# Designing a minibinder against a Bilophila Gp49 family protein

The target is a Gp49 family protein from Bilophila.

Target sequence: MSDLKTYIGVKRIQAEPQERNGKPGYRVIYGPDGYESWSPKDVFEAAYLPISRPDRLMVDDINDFINASDVHVEKRGEKSTLVEIEFPTGWKDYEVSSCVDPANYDEELGKQYALANIASRLWKTLGFVLQWADHGLKTT

Starting binder sequence: NKDKAVLAAFFPPFSGGKIAGVLFLVDKETGKKIASMFFLLIIIDPDEDPEENLKKQMEKFFEKYDEELSEKTKEESMEKALELLEKLLKKQ

Computed backbone of the complex, before any changes:
Amino acid sequence: MSDLKTYIGVKRIQAEPQERNGKPGYRVIYGPDGYESWSPKDVFEAAYLPISRPDRLMVDDINDFINASDVHVEKRGEKSTLVEIEFPTGWKDYEVSSCVDPANYDEELGKQYALANIASRLWKTLGFVLQWADHGLKTT
Amino acid sequence: NKDKAVLAAFFPPFSGGKIAGVLFLVDKETGKKIASMFFLLIIIDPDEDPEENLKKQMEKFFEKYDEELSEKTKEESMEKALELLEKLLKKQ
């Protein structure tokens, strides 16, 4: 009988595109003294996204993550814009933007304000992930 | 359908030194917005350059719609967008 327990972890790696035996993929390097491996393109891209700097999020990282997401927009009632975003992870977030007077309804403006609010939350979420990936967990 | 237009729109200062914007791909004959790309710019962080970031976002947009855009349109759109951003930053 095994005593398996479930764990999760996050890591930051470096990689570059590299073909091997005619297949697209990546050369992957783990840490400064880490080992090198090769990963098929589809396997690598299912697990890793690029960041513009190794040590902090930049606005380009947020913009890229949103632009890799699926965005759906829907009018609700006479004055509200509902935005659903599905991130590359499959996780979904929602935001509603409303005007006071229905005569001022503008779907595109509502979409952009909703996305700005989503982007603010995403910044916090990805910052948490990067901190974990970069520094790991504190040991006691 | 070669040579659509590209428009940049900036929204009022969102808060805390951020500017929200969008790029539109536009049909010149109808004025209809065919596609869009949202972006943020950061204006209070010394490690962020909002003009360089706008250039990067526009270059990504041009790559995505390369078959829809002439080089002249890309150049003119970039110049107009940077001019608009410069005016907006001076109001801050």
């Amino acid at each position: 009988m095994s005593d398996l327990k479930t764990y999760i972890g996050v890591k930051r790696i470096q990689a570059e595109p590299q073909e091997r035996n005619g297949k697209p993929g990546y050369r992957v390097i783990y840490g400064p003294d880490g080992y090198e491996s090769w990963s098929p393109k589809d396997v690598f891209e299912a697990a890793y996204l690029p960041i513009s700097r190794p040590d902090r999020l930049m606005v380009d990282d947020i913009n890229d993550f949103i632009n890799a997401s699926d965005v759906h927009v829907e009018k609700r009632g006479e004055k509200s814009t509902l935005v659903e975003i599905e991130f590359p992870t499959g996780w979904k977030d929602y935001e509603v933007s409303s005007c006071v007077d229905p005569a001022n309804y503008d779907e595109e403006l509502g979409k952009q304000y909703a996305l700005a609010n989503i982007a603010s939350r995403l910044w916090k979420t990805l910052g948490f992930v990067l901190q974990w990936a970069d520094h790991g967990l504190k040991t006691t | 359908n070669k040579d659509k237009a590209v428009l940049a729109a900036f929204f009022p200062p969102f808060s805390g030194g951020k500017i929200a914007g969008v790029l539109f791909l536009v049909d010149k004959e109808t004025g209809k917005k065919i596609a869009s790309m949202f972006f943020l710019l950061i204006i209070i962080d010394p490690d962020e350059d909002p003009e360089e970031n706008l250039k990067k976002q526009m270059e990504k947009f041009f790559e995505k719609y390369d078959e829809e855009l002439s080089e002249k349109t890309k150049e003119e759109s970039m110049e107009k967008a940077l001019e608009l951003l410069e005016k907006l930053l001076k109001k801050q």

Every structure and binding outcome here is a computational prediction, and none has been measured.

## Mutant 1: F11L + F14R + D45L + E48Q

The binder's Phe11 rests on the target's Leu109 and Gln112, and its Phe14 on Tyr113, Ala116 and Asn117. In a binder loop, Asp45 pairs with target Arg56, while Glu48 contacts Met58 and Val59 and hydrogen-bonds to the Val59 backbone. What does replacing these rings and acids do?

Result: Predicted affinity decreases sharply. Leu11 shifts toward Tyr113, Arg14 keeps only Tyr113, and Gln48 retains the backbone bond. Binder Asp47 loses target Arg53, and Leu45 cannot pair with Arg56. Lost aromatic surface and lost charge may both contribute.

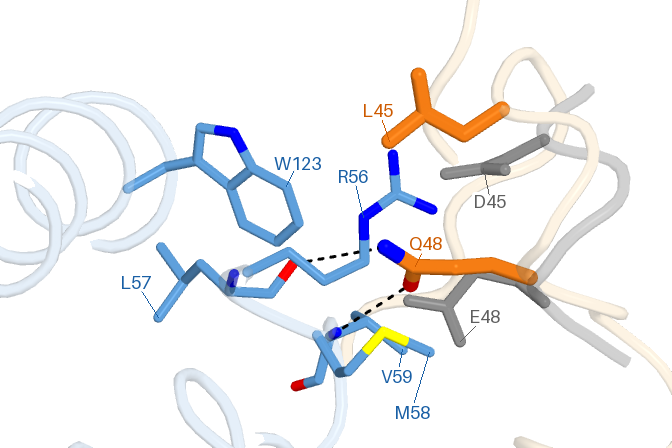
E48Q and D45L near target Arg56, Met58 and Val59, with old side chains gray, new ones orange and target residues blue. These views use one predicted model apiece and draw its polar contacts as dashes; the description keeps to bonds found in a majority of the models.

## Mutant 2: F14I + F38V + L40W + D45E

Alongside Phe14 and Asp45, two residues of the binder's third strand change. Phe38 lies against target Ile66, Leu115, Ala116 and Ala119, and Leu40 against Ala119; their backbones hydrogen-bond to Asn67 and Asn63, respectively. Can bulk move from one position to the other?

Result: This mutant ranks far worse, with no reliable binding arrangement. Valine may underfill the hydrophobic patch, but no substitution can be singled out.

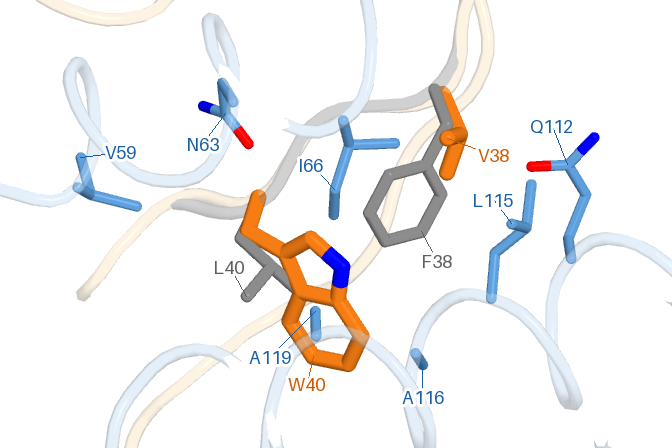
F38V and L40W laid onto the earlier design's pose, near target Asn63, Ile66, Leu115 and Ala119.

## Mutant 3: V22E + M37Q + D45T + K56E

Binder Val22 touches target Gln112 and Met37 touches Asn67, while Asp45 and Lys56 form salt bridges with target Arg56 and Asp60. How does this new pattern of charge fare?

Result: It is predicted to be very damaging. Glu22 bonds with Lys111 and Gln112 but sits near the acidic Glu108, and Glu56 faces Asp60. Gln37 keeps its contact, whereas Thr45 hardly reaches Arg56. Repulsion and lost pairings probably outweigh the new bonds.

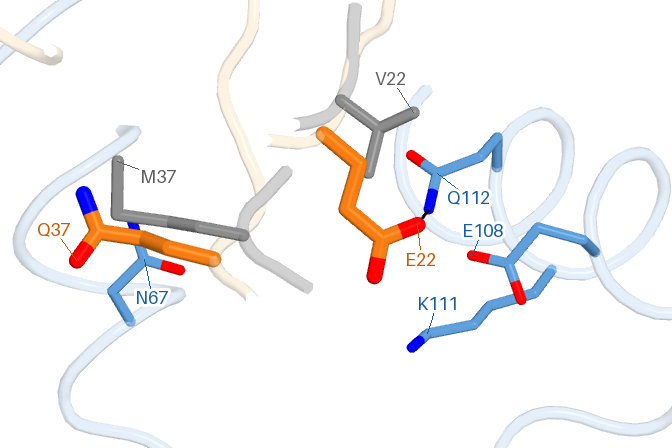
V22E and M37Q with target Asn67, Glu108, Lys111 and Gln112.

## Mutant 4: F14E + L40F + L41M + E48D

Binder Phe14 covers target Tyr113 and Ala116, Leu40 meets Ala119, Leu41 grazes Val59, and Glu48 bonds to the Val59 backbone. What follows from putting an acid in place of the ring, enlarging Leu40, reshaping Leu41 and shortening Glu48?

Result: The mutant is far inferior by the score, and its placement is uncertain. A charge beside Ala116 could be costly, though there are no dependable contacts to confirm it.

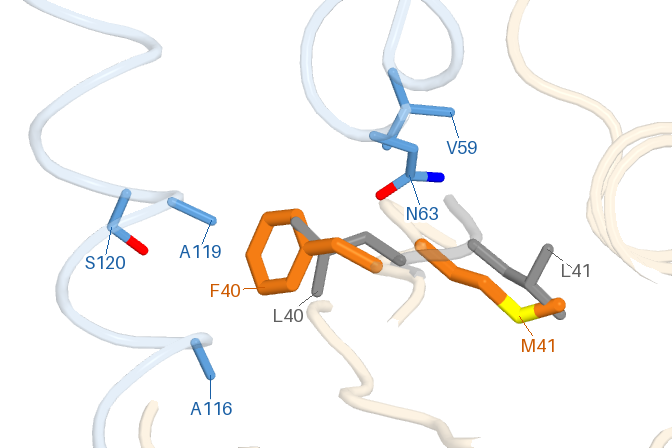
L40F and L41M near target Val59, Asn63, Ala116 and Ala119.

## Mutant 5: E48R

Binder Glu48 lies along target Met58 and Val59, bonding to the latter's backbone. What happens when only its charge is reversed, by way of a longer side chain?

Result: Predicted affinity decreases. Arg48 merely brushes Met58, the backbone bond disappears, and binder Asp45 loses target Arg56. Arginine cannot accept a hydrogen bond as a carboxylate does, and it probably suits this basic loop poorly.

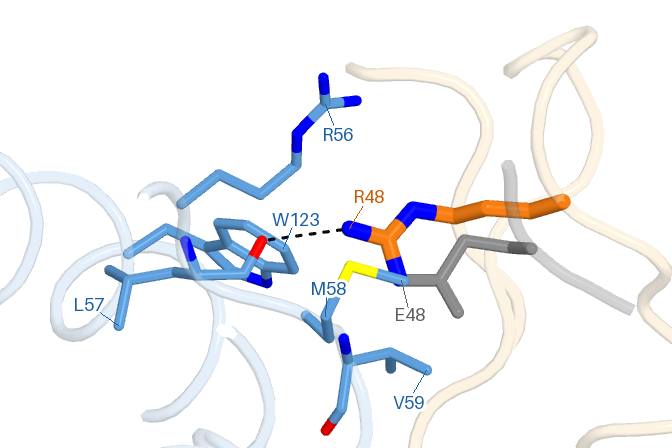
E48R beside target Arg56, Met58 and Val59.

## Mutant 6: D45N

Binder Asp45 forms a salt bridge with target Arg56. Asparagine has nearly the same shape but no charge. Does that difference matter?

Result: The mutant ranks worse. Asn45 has no lasting partner, and neighbouring Asp47 loses target Arg53. Negative charge here appears to help hold the binder loop against the arginines.

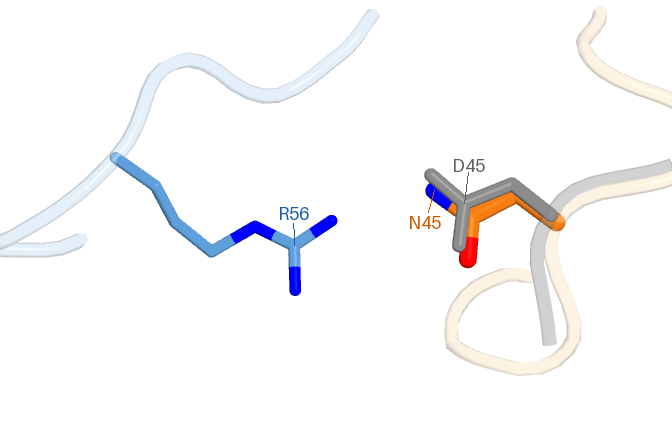
D45N with target Arg56.

## Mutant 7: D49N + N53T

Binder Asp49 is a loop residue without a regular target partner, and Asn53, in the first helix, touches target Val59. What comes of neutralizing one and branching the other?

Result: Predicted affinity increases, and this mutant becomes the incumbent, the design on which the next substitutions are made. Asn49 remains unengaged and Thr53 still meets Val59. Threonine's methyl group may suit valine better, but the contacts do not settle which change helps.

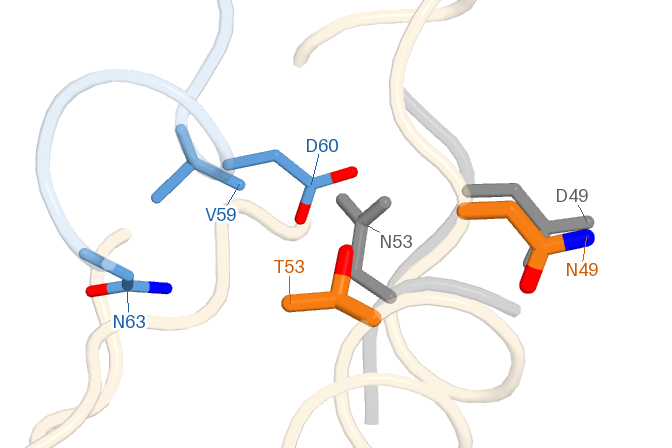
N53T and D49N near target Val59, Asp60 and Asn63.

## Mutant 8: A20I

Ala20, on the binder's second strand, makes no consistent contact with the target. What does a larger, branched hydrophobic residue do there?

Result: The substitution is predicted to be advantageous and is carried forward. Ile20 reaches target Tyr113 and Ala116, probably filling space that alanine leaves empty. Elsewhere, binder Phe39 gains contact with Asn63, and Glu48 pairs with Arg56.

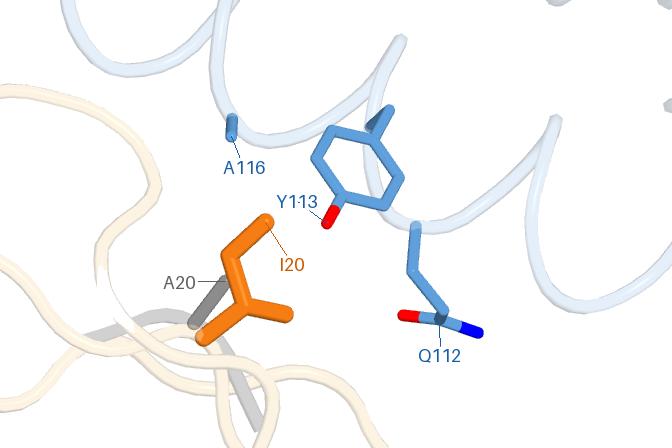
A20I against target Gln112, Tyr113 and Ala116.

## Mutant 9: I20A + V22I + F39P + Q57V

Binder Ile20 covers target Tyr113 and Ala116, Val22 meets Gln112, and Phe39 meets Asn63. Gln57 also touches Asn63 and hydrogen-bonds to Asp60 and Asp64. How does this set compare with the incumbent?

Result: It ranks far worse, and no credible complex emerges. It undoes the Ile20 gain, removes Gln57's polar group, and puts proline, which lacks a backbone NH, into a strand that bonds to the target. Any of these could contribute.

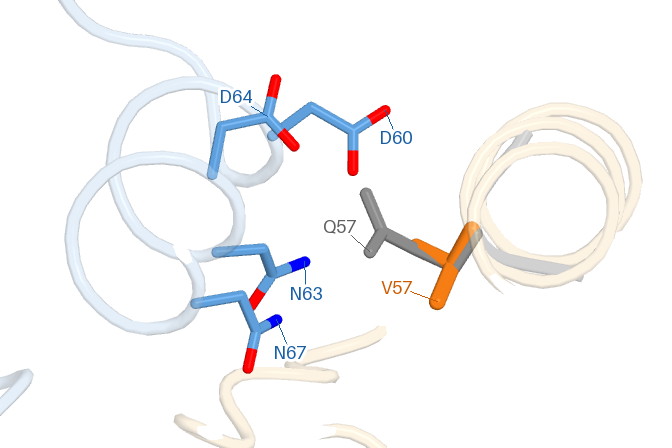
Q57V laid onto the earlier design's pose, near target Asp60, Asn63 and Asp64.

## Mutant 10: I42Q

Ile42, on the binder's third strand, sits against target Val59 and Trp123. Can a polar residue take this place?

Result: The substitution is predicted to be tolerated, with essentially no change, and Ile42 stays. Gln42 keeps Val59 but loses Trp123, and binder Glu48 loses Arg56. Neither lost contact seems essential.

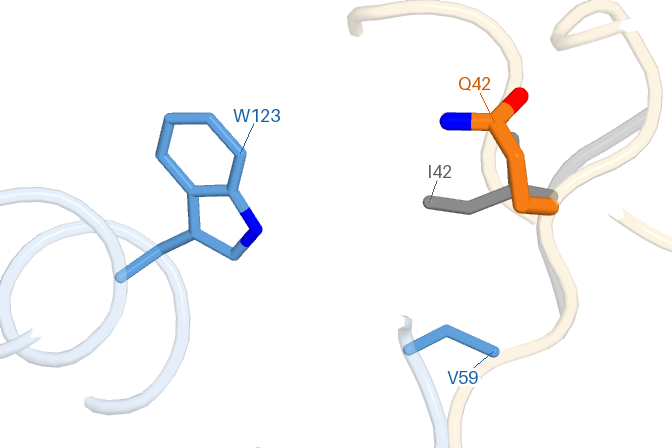
I42Q with target Val59 and Trp123.

## Mutant 11: S36D + F38L + I42V + D45E

Binder Ser36 lightly touches target Glu108, Lys111 and Gln112. Phe38 covers the patch around Ile66 and Leu115, Ile42 meets Val59 and Trp123, and Asp45 is in the acidic loop. What do one added acid and three conservative changes amount to?

Result: Predicted affinity decreases greatly, and the binder has no well-defined position. A smaller residue at 38 or an acid near Glu108 could be responsible.

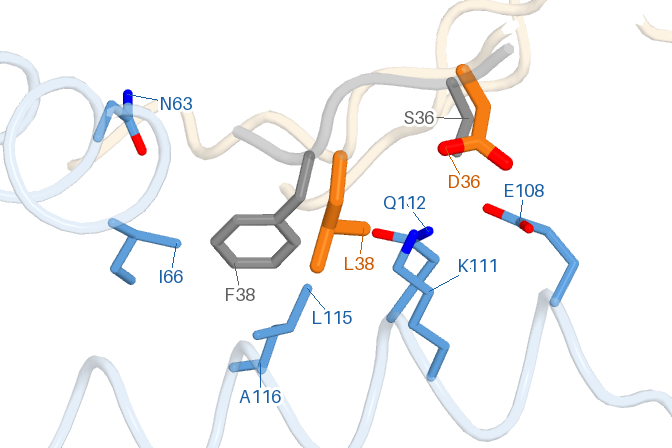
F38L and S36D laid onto the earlier design's pose, near target Ile66, Glu108, Lys111 and Leu115.

## Mutant 12: P13K + F39L + I44D + E51K

Binder Phe39 touches target Asn63. The loop residues Pro13 and Ile44 and the helical Glu51 have no persistent target contacts. Can changes largely outside the interface move the prediction?

Result: The mutant is superior by the score and becomes the incumbent. Leu39 only skims Asn63, and the other new residues remain unengaged. Binder Ile20 gains Gln112, Phe38 trades Gln112 for Ala119, and Leu40 gains Val59. The binder may seat better, but no single substitution earns the credit.

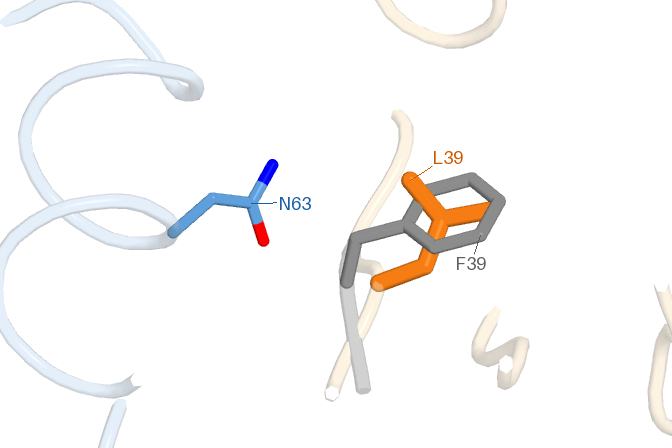
F39L beside target Asn63.

## Mutant 13: I20L + E48L

Binder Ile20 now contacts target Gln112, Tyr113 and Ala116, while Glu48 still holds Met58 and Val59. How does leucine do in both places?

Result: The pair is predicted to be severely damaging. Leu20 keeps the same partners, but Leu48 retains only Met58 and cannot make the backbone bond. That loss is the likelier cause, although leucine's different branching at 20 may also matter.

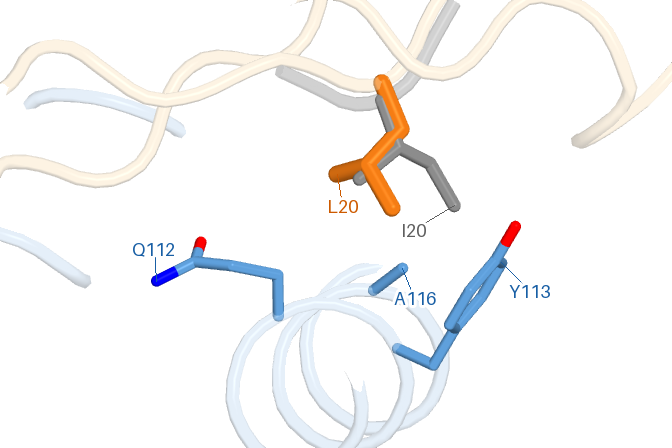
I20L with target Gln112, Tyr113 and Ala116.

## Mutant 14: M37N

Met37, on the binder's third strand, leans on target Asn67. What if it becomes shorter and polar?

Result: The mutant ranks about the same, so Met37 is retained. Asn37 preserves the contact, suggesting that this polar partner does not need a hydrophobic neighbour.

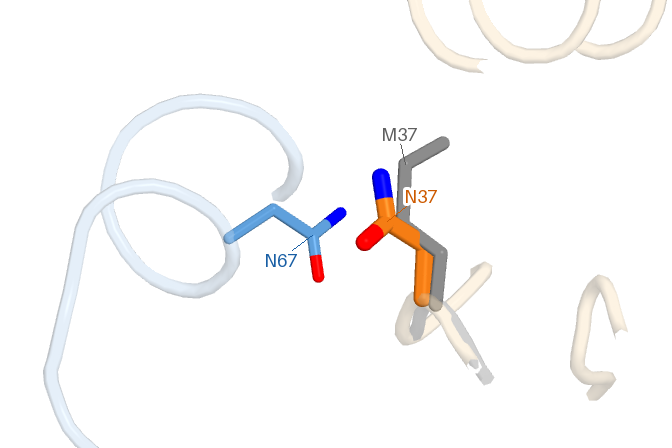
M37N beside target Asn67.

## Mutant 15: F11I + F24I + F38Y + Q57L

Binder Phe11 covers target Leu109, Gln112 and Tyr113, Phe24 meets Glu108, and Phe38 fills the hydrophobic patch. Gln57 bonds to Asp60 and Asp64. What is the effect of altering all three rings and the amide?

Result: Predicted affinity decreases steeply. Ile11 loses Gln112, Ile24 disengages, Tyr38 loses Ala116 and Ala119, and Leu57 keeps only Asn63. New salt bridges from binder Lys33 and Lys56 apparently cannot offset the thinner packing and missing hydrogen bonds.

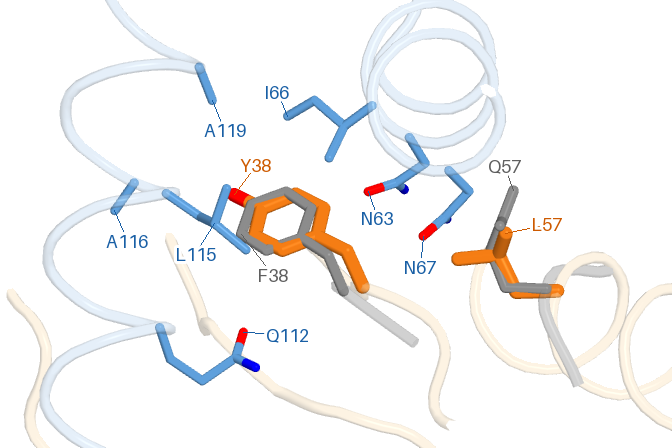
F38Y and Q57L near target Asn63, Ile66, Leu115 and Ala119.

## Mutant 16: F11H + M37A + D47S + E48G

Binder Phe11 spans target Leu109 to Tyr113, Met37 touches Asn67, Asp47 pairs with Arg53 and Arg56, and Glu48 bonds to Val59. How do smaller side chains perform?

Result: They rank far worse. His11 keeps only Leu109, Ala37 scarcely reaches Asn67, Ser47 offers just a hydrogen bond to Arg56, and Gly48 has no partner. Binder Asp45 also loses Arg56, so both ends of the interface probably weaken.

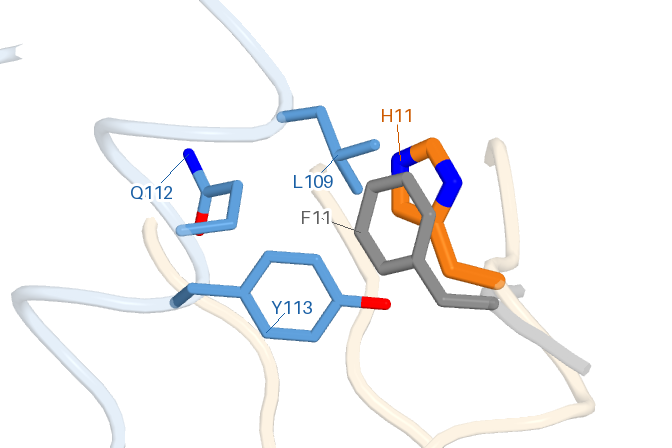
F11H with target Leu109, Gln112 and Tyr113.

## Mutant 17: F38T

Binder Phe38 contacts target Ile66, Leu115, Ala116 and Ala119, and its backbone bonds to Asn67. Threonine favors strands and carries a hydroxyl. Is that a useful exchange for the ring?

Result: This substitution alone is predicted to be highly damaging. Thr38 keeps the backbone bond and adds a hydrogen bond to Gln112, but abandons the hydrophobic patch. Covering that patch appears to be worth much more than the new bond.

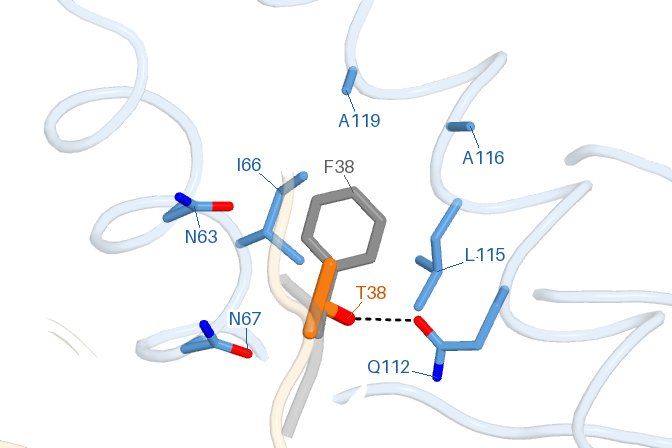
F38T near target Ile66, Gln112, Leu115, Ala116 and Ala119.

## Mutant 18: F11Y

Phe11, on the binder's first strand, lies over target Leu109, Gln112 and Tyr113. What does one added hydroxyl do?

Result: The mutant is far inferior by the score, and the binder moves on the target. Tyr11 gains a backbone hydrogen bond with Tyr113, but it and Ile20 lose Gln112, while Ser36 loses Lys111 and Met37 loses Asn67. The hydroxyl may not fit the original arrangement, and new contacts from binder Lys13 and Lys18 do not compensate.

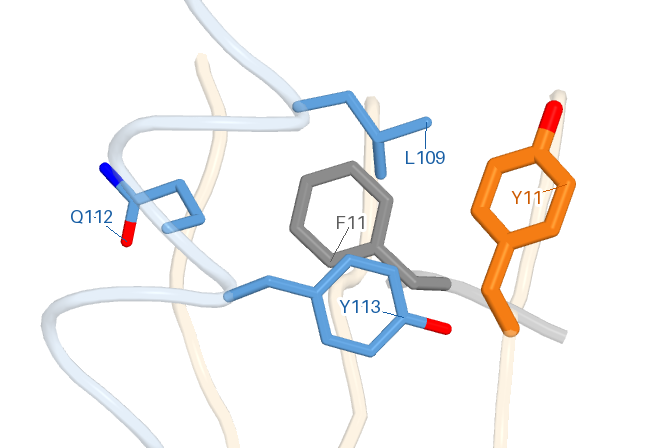
F11Y with target Leu109, Gln112 and Tyr113.

## Mutant 19: L40W + E48D

Binder Leu40 touches target Val59 and bonds through its backbone to Asn63. Glu48 contacts Met58 and the Val59 backbone. How do a larger hydrophobic residue and a shorter acid fare together?

Result: Predicted affinity decreases considerably. Yet Trp40 adds Ile62, Ala119 and Trp123, and Asp48 keeps its partners, so the contacts do not explain the outcome. Crowding or strain is possible, and neither substitution is tested alone.

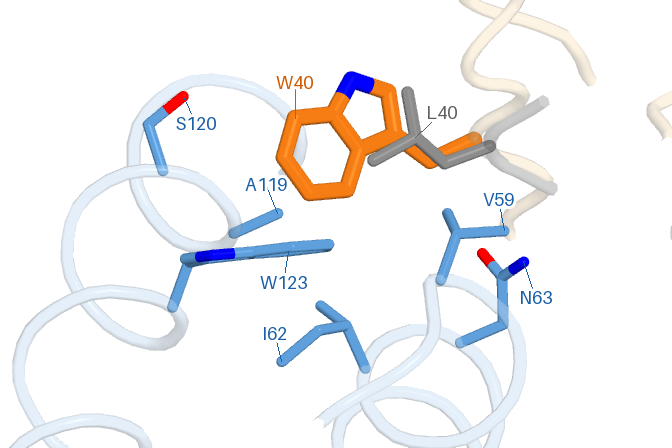
L40W among target Val59, Ile62, Ala119 and Trp123.

## What this target wants from a binder

The best design is mutant 12, carrying P13K + A20I + F39L + I44D + D49N + E51K + N53T. It ranks far better than the start, and its interface is predicted with confidence.

Final binder sequence: NKDKAVLAAFFPKFSGGKIIGVLFLVDKETGKKIASMFLLLIIDDPDENPKETLKKQMEKFFEKYDEELSEKTKEESMEKALELLEKLLKKQ

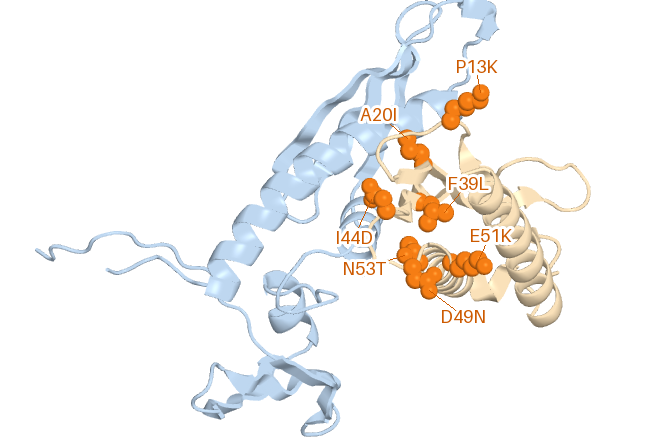
The final complex, with the target pale blue, the binder pale orange and side chains that differ from the start as orange spheres.

The predictions favor well-fitted hydrophobic side chains along the target helix running from Glu108 to Trp123. Binder Phe38 covers Leu115, Ala116, Ala119 and nearby Ile66, Phe11 covers Leu109 and Tyr113, and Ile20 fills in beside Tyr113 and Ala116. Single substitutions support each of these choices.

They also favor an acidic binder loop, with Asp45 and Asp47 facing the target's Arg53 and Arg56, and Glu48 bonding to the Val59 backbone. The best design keeps backbone bonds from binder positions 38 and 40 to target Asn67 and Asn63, and sets Gln57 and Lys60 against the target's Asp60 and Asp64. Binder positions 37 and 42 each tolerate a polar amide.

The predictions argue against a small polar residue at binder position 38, a hydroxyl on Phe11, and neutralizing Asp45 or reversing the charge of Glu48. Acids facing target acids and tryptophan at 40 are also suspect, though that evidence comes only from combined substitutions. An extra hydrogen bond or a wider footprint does not by itself raise predicted affinity.